# Fitting an antibody to an SCP2 domain

How do you cover exposed greasy side chains without stranding the polar groups between them? This site on an SCP2 domain-containing protein from Bilateria mixes phenylalanine, leucine and methionine with accessible backbone and positive charges. Burying the first group is favorable, but the others give up their water at a cost.

The binder is an antibody Fv with chains VH and VL, each numbered sequentially rather than by an antibody scheme. All structures and outcomes here come from computation, not from measurement.

Target sequence: MAQPKDFRVSVLFEILEGQLKQSGKPFVDKVKGTFCFKIKKDGKMGVWVVDMKNGSGSVKYDPKGKAEVTITIDDEDFIKLLTNELNPQQAFFQGKMKLAGNLGLAMRMKALESQLRPKL

Starting design: VH: QVQLVQSGAEVAKPGTSVKLSCKASGYTFPNANVQWVKQRPGQGLEWIGTISLVEDTTGYAQKFQGKATLTADKSSKTVYMHLSSLASEDSAVYYCARTELPPDTLNQYWGQGTSVTVSS VL: DIVMTQSHLSMSTSLGDPVSITCKASQDVDDLLAWYQQKPGQSPRRLIYSASTRDIGVPDRFTGSGAGTDFTFTISSVQAEDLAVYYCQQEYSNIHTFGGGTKLEIK

Co-folded model of the target and the binder:
Amino acid sequence: MAQPKDFRVSVLFEILEGQLKQSGKPFVDKVKGTFCFKIKKDGKMGVWVVDMKNGSGSVKYDPKGKAEVTITIDDEDFIKLLTNELNPQQAFFQGKMKLAGNLGLAMRMKALESQLRPKL
Amino acid sequence: QVQLVQSGAEVAKPGTSVKLSCKASGYTFPNANVQWVKQRPGQGLEWIGTISLVEDTTGYAQKFQGKATLTADKSSKTVYMHLSSLASEDSAVYYCARTELPPDTLNQYWGQGTSVTVSS
Amino acid sequence: DIVMTQSHLSMSTSLGDPVSITCKASQDVDDLLAWYQQKPGQSPRRLIYSASTRDIGVPDRFTGSGAGTDFTFTISSVQAEDLAVYYCQQEYSNIHTFGGGTKLEIK
Repeated sequence: MAQPKDFRVSVLFEILEGQLKQSGKPFVDKVKGTFCFKIKKDGKMGVWVVDMKNGSGSVKYDPKGKAEVTITIDDEDFIKLLTNELNPQQAFFQGKMKLAGNLGLAMRMKALESQLRPKL
Repeated sequence: QVQLVQSGAEVAKPGTSVKLSCKASGYTFPNANVQWVKQRPGQGLEWIGTISLVEDTTGYAQKFQGKATLTADKSSKTVYMHLSSLASEDSAVYYCARTELPPDTLNQYWGQGTSVTVSS
Repeated sequence: DIVMTQSHLSMSTSLGDPVSITCKASQDVDDLLAWYQQKPGQSPRRLIYSASTRDIGVPDRFTGSGAGTDFTFTISSVQAEDLAVYYCQQEYSNIHTFGGGTKLEIK
């Protein structure tokens, strides 16, 4: 069974969780959605559920998690997107990022990406 | 650009079924949903249901539960709608619409419509 | 299902005048609302999504506003080609309900 430590992005989700606990209400008020990140690495899949709909928001590692929007991407590609090493338009065009569910909510999440970007 | 071509007009007897198709041509993005819409003569638009082309998940209006079934064939870029137990109220024009999520926009394309006539 | 209500079945206006069409949701749908135009004998065309975002190629005279339950679609200067029926559609829930439509007539 895949564990959070198997994925480089686990640190990014920890940072996001901390940000939501500290001042998540403004993000929840703007996003009002739930997001399931399916991260692939070495034949394993890790699943994080980001709740930006209830309370001040939360992040949970949940291999059986579901949400209004599902994002599927490789661990390395997600890191590259967040560090500006991979162009989001190229990643989307090349099929490196798969989005399913409520596409309007997916657009809203993309608009807030810069505020969710971890500080490295 | 994407074009949606729907199957030809159908004339059917009450109690039978019909399967309508909606084929996409041109350059398509993989992150897409297809919705089906009913319009009776002189009437407004009714949403029937939507199928996700990433997960093959479906959602239907309560009125169309058990009436309509959406399926997709990704290799042929075709979505199908099966209408069962046809009755006179099913006589309508049926549209398909594809919504795609490229990186910066939410593109939408409509088919030309398929007329279904249920004769008693 | 979320009910979308367009209170006016038809509206009359003169060329060059502004017109506003309203849509009310039976519950909060955030800004996940689209506006559609259907000209006689044609397929519907989405003009606005996410309450206020114009689709590519949609003229500046078409605008949308609102959030929650109350939404407005405005044509700032009506032109002859704007003769159509206009529909709202919410996409907040997994059931994407249309409003009943408002026919725009030109005096």

Each mutant is made from, and compared with, the working design, meaning the best one so far.

## 1. What happens with leucine at VH 31?

The replacement is VH N31->L, in CDR-H1. The asparagine rests against target F92 and L99 and hydrogen-bonds to the latter's backbone.

Result: The change is predicted to diminish binding, so the starting design stays. No reliable binding pose emerges. Leucine is similar in size but lacks an amide, which suggests that the hydrogen bond matters.

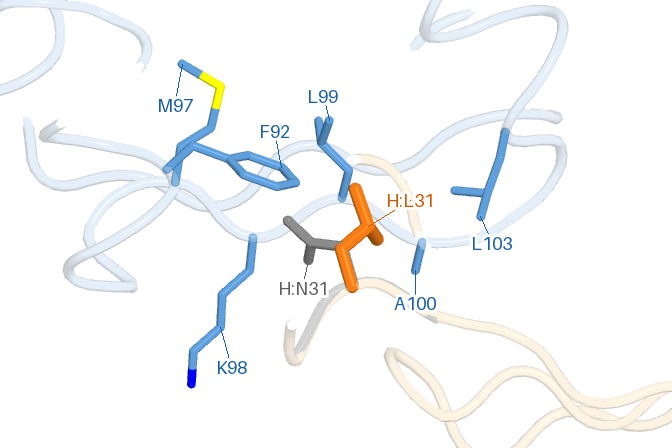
VH N31->L overlaid on the earlier pose, with the old side chain gray, the new one orange and target residues, including F92, M97 and L99, blue. Dashes in these pictures mark polar contacts in a single prediction; the description keeps to bonds found in a majority of the models.

## 2. How does asparagine fare at VH 29?

VH F29->N exchanges a CDR-H1 ring that lies against target F93 for a small polar group.

Result: This is expected to help, and the mutant becomes the working design. Asparagine still meets target F93. Elsewhere, VH L106 reaches target M107 and the VL Y92 backbone bonds to target N102, while VH P103 loses its backbone bond to target K110 and VL D30 its packing against target K32. The benefit may come from the whole interface settling differently.

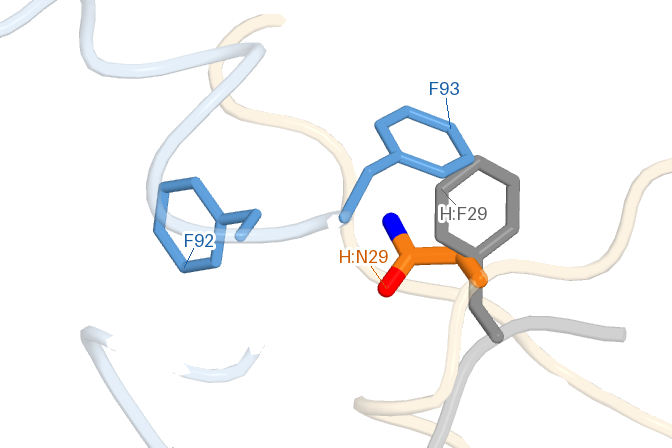
VH F29->N beside target F92 and F93.

## 3. What do a ring in CDR-H1 and extra charge in CDR-L1 do?

This mutant combines VH N31->F, VL D31->E and VL L32->D. VH N31 bonds to the target backbone at M97 and L99, VL D31 forms a salt bridge with target R108, and VL L32 covers target G104 and L105.

Result: The set is predicted to diminish binding sharply and is dropped. The antibody cannot be placed with confidence. Losing the amide and putting charge against a nonpolar patch are both plausible causes.

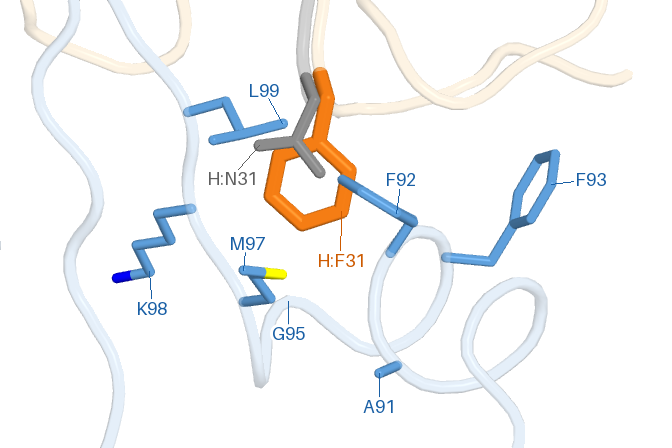
VH N31->F overlaid on the earlier pose, near target F92, M97 and L99.

## 4. Does size matter at VH 54?

VH V54->A trims a CDR-H2 valine that lies along target strand residues K98, L99 and A100.

Result: Trimming is expected to hurt, so valine stays. Alanine reaches only target A100, and the missing methyl groups probably account for the loss.

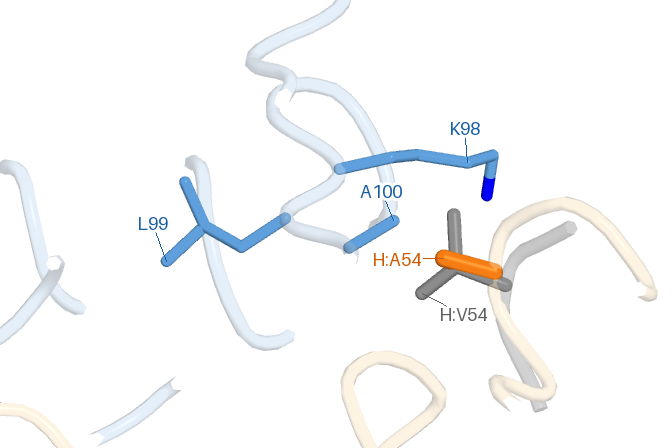
VH V54->A beside target K98, L99 and A100.

## 5. What about residues with little target contact?

VH D56->G in CDR-H2 joins VH P102->T and VH T105->I in CDR-H3. The aspartate and proline have no consistent target partner, and the old threonine only grazes target M107.

Result: Together they are predicted to boost binding greatly, and all three enter the working design. VH G56 still lacks a partner, VH T102 brushes target Q89, F92 and M107, and VH I105 grazes that same methionine. Meanwhile, VH V54 loses its packing with target K98, as does VH E55 with target T70. These contacts do not explain the gain, though altered loop shape or flexibility might.

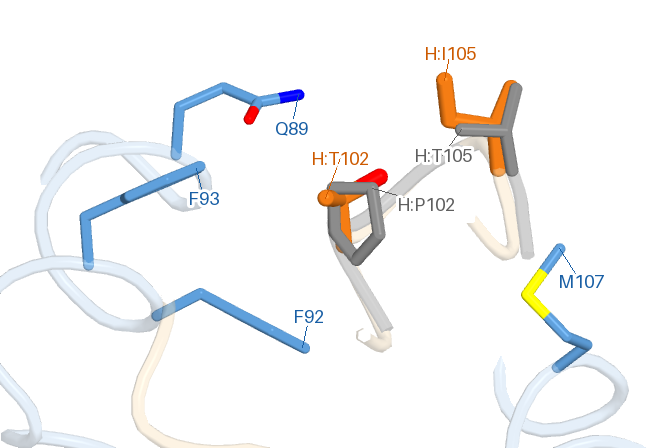
VH P102->T and VH T105->I near target Q89, F92, F93 and M107.

## 6. What comes of redistributing nonpolar bulk?

The replacements are VH P103->A, VH L106->I and VL L32->W. The proline sits against target P88, Q89 and F92, the VH leucine against target L103, and the VL leucine against target G104.

Result: The combination is expected to hurt badly and is set aside. VH A103 keeps target Q89 and adds a backbone bond to target K110. VH I106 meets target L103 and M107, and VL W32 spans target G104, L105 and R108. However, VH P30 leaves target F93, and VH N33 loses target G101 and L103. The new contacts may come at the expense of CDR-H1.

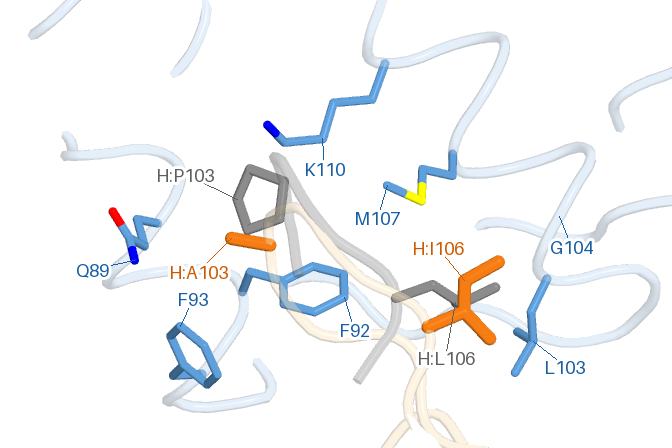
VH P103->A and VH L106->I among target Q89, F92, L103, M107 and K110.

## 7. What follows from changing three polar residues?

Here VH N33->H comes with VH S52->G and VL D31->E. The asparagine bonds to the backbone of target G101 and touches target L103. The serine skims target A100, and the aspartate pairs with target R108.

Result: This mutant is predicted to boost binding and takes over as the working design. Histidine keeps target L103 without the hydrogen bond, glycine makes no lasting contact, and glutamate only brushes target R108. VH D104 also loses its bond to target Q89. The contacts leave the improvement unexplained, but those polar links appear dispensable here.

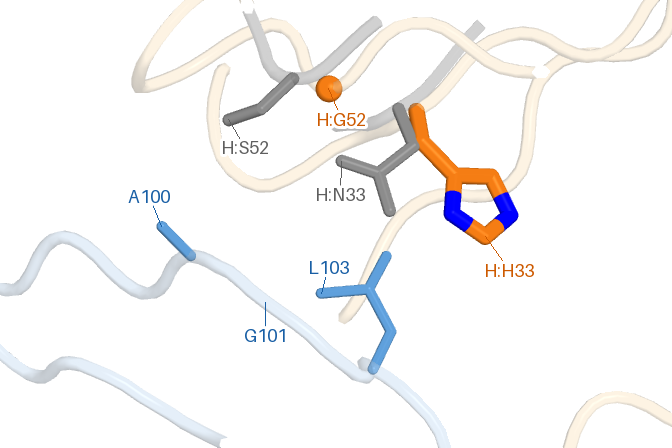
VH N33->H and VH S52->G near target A100, G101 and L103.

## 8. How do leucines fare beside the target's phenylalanines?

VH N29->L, VH T102->L and VH P103->L all face one helix. The asparagine contacts target F92 and F93, the threonine lightly touches both, and the proline meets target P88, Q89 and F92.

Result: The leucines are predicted to diminish binding greatly, and none is kept. VH L29 retains target F93, VH L102 presses on both rings, and VH L103 keeps proline's partners, but VH P30 loses target F93. Loop shape may matter more here than added hydrophobic surface.

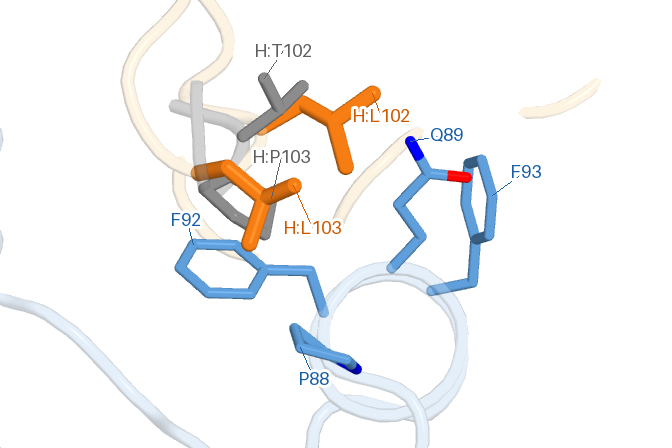
VH P103->L and VH T102->L beside target P88, Q89, F92 and F93.

## 9. What if CDR-H1 and CDR-L3 change together?

The mutant carries VH N31->Y, VH H33->M and VL E91->H. VH N31 bonds to the backbone of target M97 and L99, VH H33 leans on target L103, and the VL E91 backbone bonds to target N102.

Result: Expected to hurt severely, these replacements are discarded. There is no dependable pose to inspect. Losing VH N31 is a likely contributor, given mutant 1, although the other changes may share the blame.

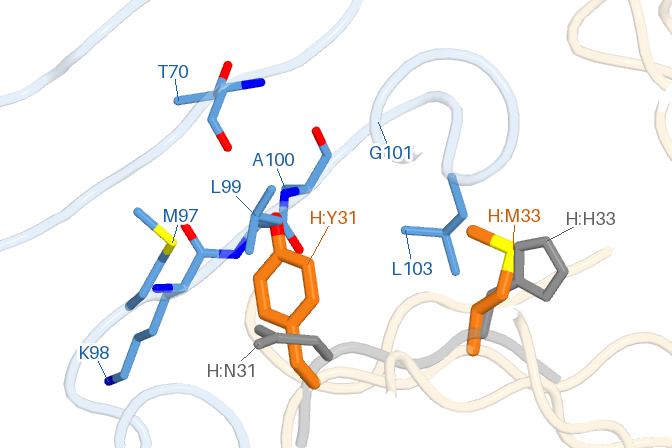
VH N31->Y and VH H33->M overlaid on the earlier pose, near target M97, L99 and L103.

## 10. How does the site respond to larger VH side chains?

VH T28->L, VH H33->R and VH P103->Y arrive together. The threonine skims target F93, the histidine contacts target L103, and the proline fits against target P88, Q89 and F92.

Result: Binding is predicted to diminish steeply, so the working design stands. Leucine finds no stable partner, arginine only grazes target G101, and tyrosine keeps target P88 and Q89 but not F92. VH L101 gains target A106 and VL Y92 bonds to target K53, yet VH N29 and P30 leave target F93, and VH N31 loses its bond to target M97. The added bulk may unseat CDR-H1.

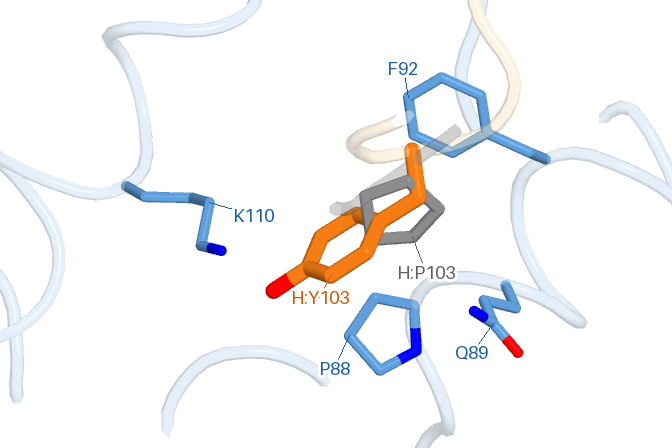
VH P103->Y near target P88, Q89, F92 and K110.

## 11. What do conservative replacements do in CDR-H3?

The changes are VH T102->S, VH I105->L and VH L106->I. The threonine brushes target Q89, F92, F93 and M107, the isoleucine grazes target M107, and the leucine covers target L103 and M107.

Result: They are expected to hurt a great deal and are left behind. VH S102 and VH L105 make only glancing contacts, while VH I106 keeps target M107 but loses target L103. Branching could affect both packing and loop shape, though no single replacement is isolated.

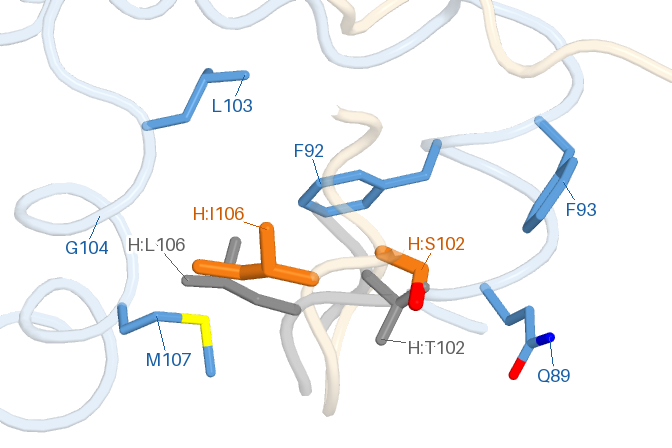
VH L106->I and VH T102->S near target F92, L103 and M107.

## 12. What does tryptophan do on its own at VL 32?

VL L32->W enlarges the CDR-L1 residue lying over target G104 and L105.

Result: Tryptophan is predicted to diminish binding strongly, so leucine remains. The ring adds target N102 and R108, and VH E55 gains a salt bridge to target K38. But VH N29 and P30 lose target F93, and VH P103 loses target P88. As may also happen in mutant 6, the ring seems to shift VH out of position.

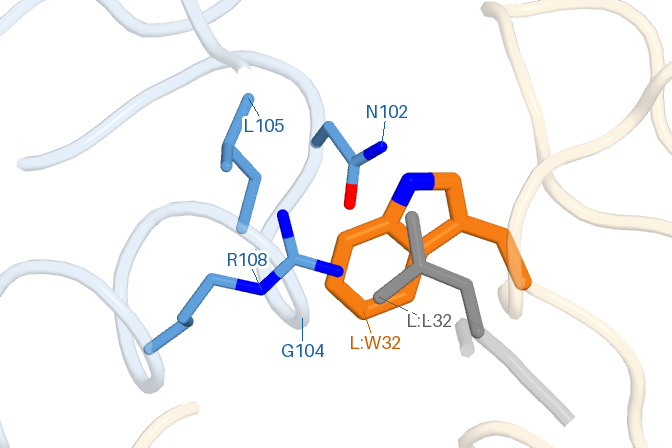
VL L32->W beside target N102, G104, L105 and R108.

## 13. How does an aromatic residue fare at VH 55?

VH E55->W replaces a CDR-H2 glutamate resting on target A100.

Result: This is expected to hurt considerably, and glutamate is retained. With no trustworthy pose, the cause is uncertain. The ring may be too bulky, or the negative charge may be useful near the target's lysines.

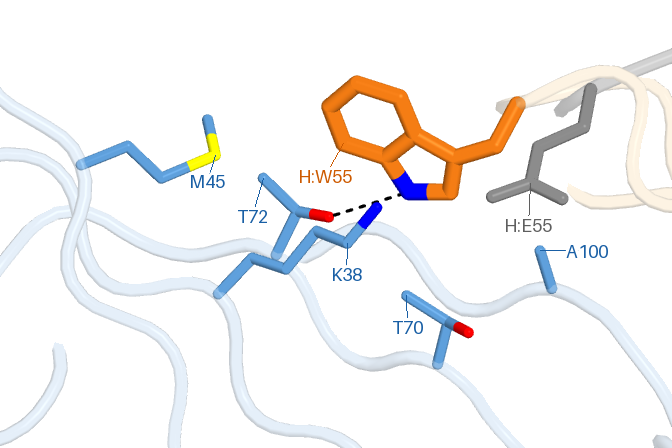
VH E55->W near target K38, T70 and A100.

## 14. What if the VL surface becomes more polar?

This mutant has VL D30->E, VL L32->H and VL Y92->D. The original aspartate forms salt bridges with target K32 and R108, the leucine covers target G104 and L105, and the tyrosine's backbone bonds to target N102.

Result: The trio is predicted to diminish binding sharply and is not adopted. Its placement on the target is unresolved. A preference for leucine at VL 32 would fit the earlier mutants, but altered salt-bridge geometry could also contribute.

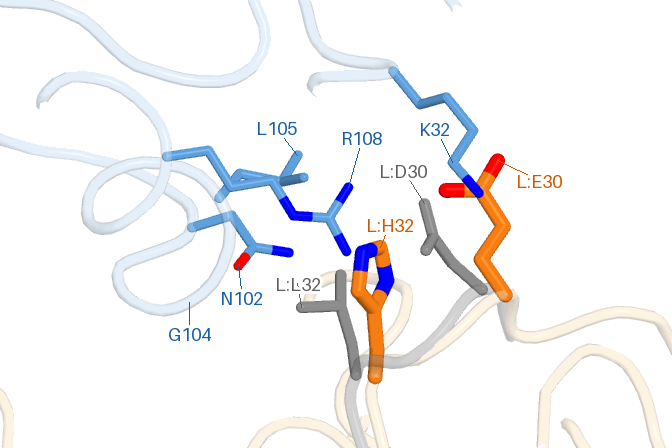
VL L32->H and VL D30->E overlaid on the earlier pose, near target K32, G104, L105 and R108.

## 15. What happens when the residues facing the target strand change?

VH N31->I accompanies VH E55->N and VH L101->I. VH N31 bonds to the backbone of target M97 and L99, VH E55 touches target A100, and VH L101 nestles among target F92, L99, L103 and M107.

Result: The mutant is expected to hurt binding badly, leaving the working design unchanged. No convincing complex emerges. The missing amide at VH 31 is again suspect, perhaps compounded by a poorer fit at VH 101.

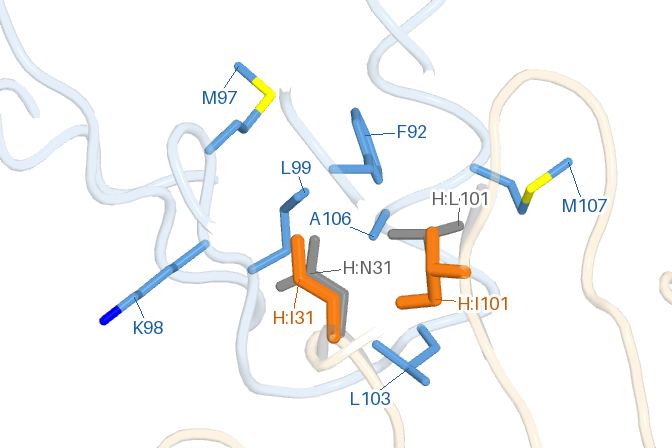
VH N31->I and VH L101->I overlaid on the earlier pose, among target F92, L99, L103 and M107.

## 16. What does rearranging the chemistry of CDR-H1 do?

The replacements are VH Y27->S, VH N29->Y and VH N31->L. VH Y27 contacts target F93, VH N29 meets target F92 and F93, and VH N31 bonds to the backbone of target M97 and L99.

Result: These changes are predicted to diminish binding greatly and are not carried forward. The pose is too uncertain to interpret. VH N31->L is already unfavorable alone, and disturbing the residues around target F93 may add to the cost.

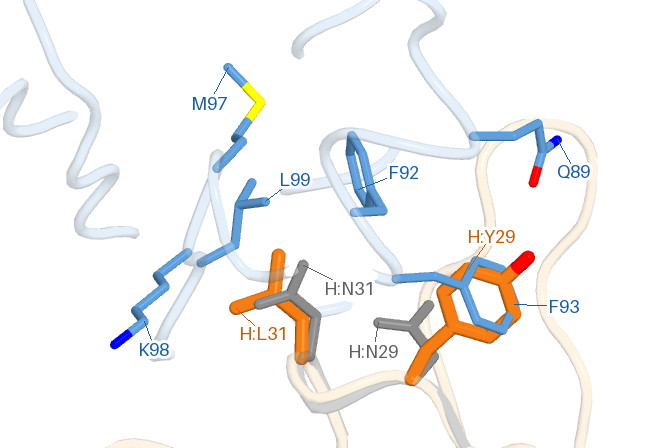
VH N31->L and VH N29->Y overlaid on the earlier pose, near target F92, F93, M97 and L99.

## What this target wants from a binder

The best design is mutant 7, which has a confidently modelled interface and is predicted to bind far better than the start. It carries VH F29->N, N33->H, S52->G, D56->G, P102->T and T105->I, plus VL D31->E.

Final design: VH: QVQLVQSGAEVAKPGTSVKLSCKASGYTNPNAHVQWVKQRPGQGLEWIGTIGLVEGTTGYAQKFQGKATLTADKSSKTVYMHLSSLASEDSAVYYCARTELTPDILNQYWGQGTSVTVSS VL: DIVMTQSHLSMSTSLGDPVSITCKASQDVDELLAWYQQKPGQSPRRLIYSASTRDIGVPDRFTGSGAGTDFTFTISSVQAEDLAVYYCQQEYSNIHTFGGGTKLEIK

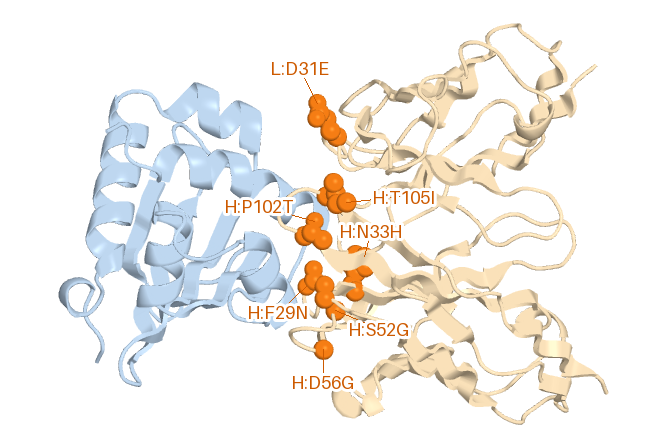
The final complex, with the target pale blue, the binder pale orange and side chains that differ from the start as orange spheres.

The predictions favor a small hydrogen-bonding anchor surrounded by closely fitted packing. The anchor is asparagine at VH 31, bonded to the backbone of target M97 and L99, and every mutant lacking it fares worse. Nearby, VH Y27, N29 and P30 gather around target F93, with asparagine preferred to phenylalanine at VH 29.

For packing, they favor moderate nonpolar side chains: leucines at VH 101 and 106 over target L103 and M107, proline at VH 103 against target P88, Q89 and F92, valine at VH 54 on the strand, and leucine at VL 32 over target G104 and L105. Acids complete the modelled interface, VL D30 pairing with target K32 and R108 and VH D104 with target K110, while the backbones of VL E91 and Y92 bond to target N102.

The clearest things to avoid are losing the VH 31 amide, shrinking VH 54 to alanine, and placing tryptophan at VL 32 or VH 55. Evidence for CDR-H3 comes only from grouped replacements, so individual preferences there are less certain. Overall, the predictions favor exploring loop positions with little target contact while keeping CDR-H1 seated against target F92, F93 and the neighboring strand.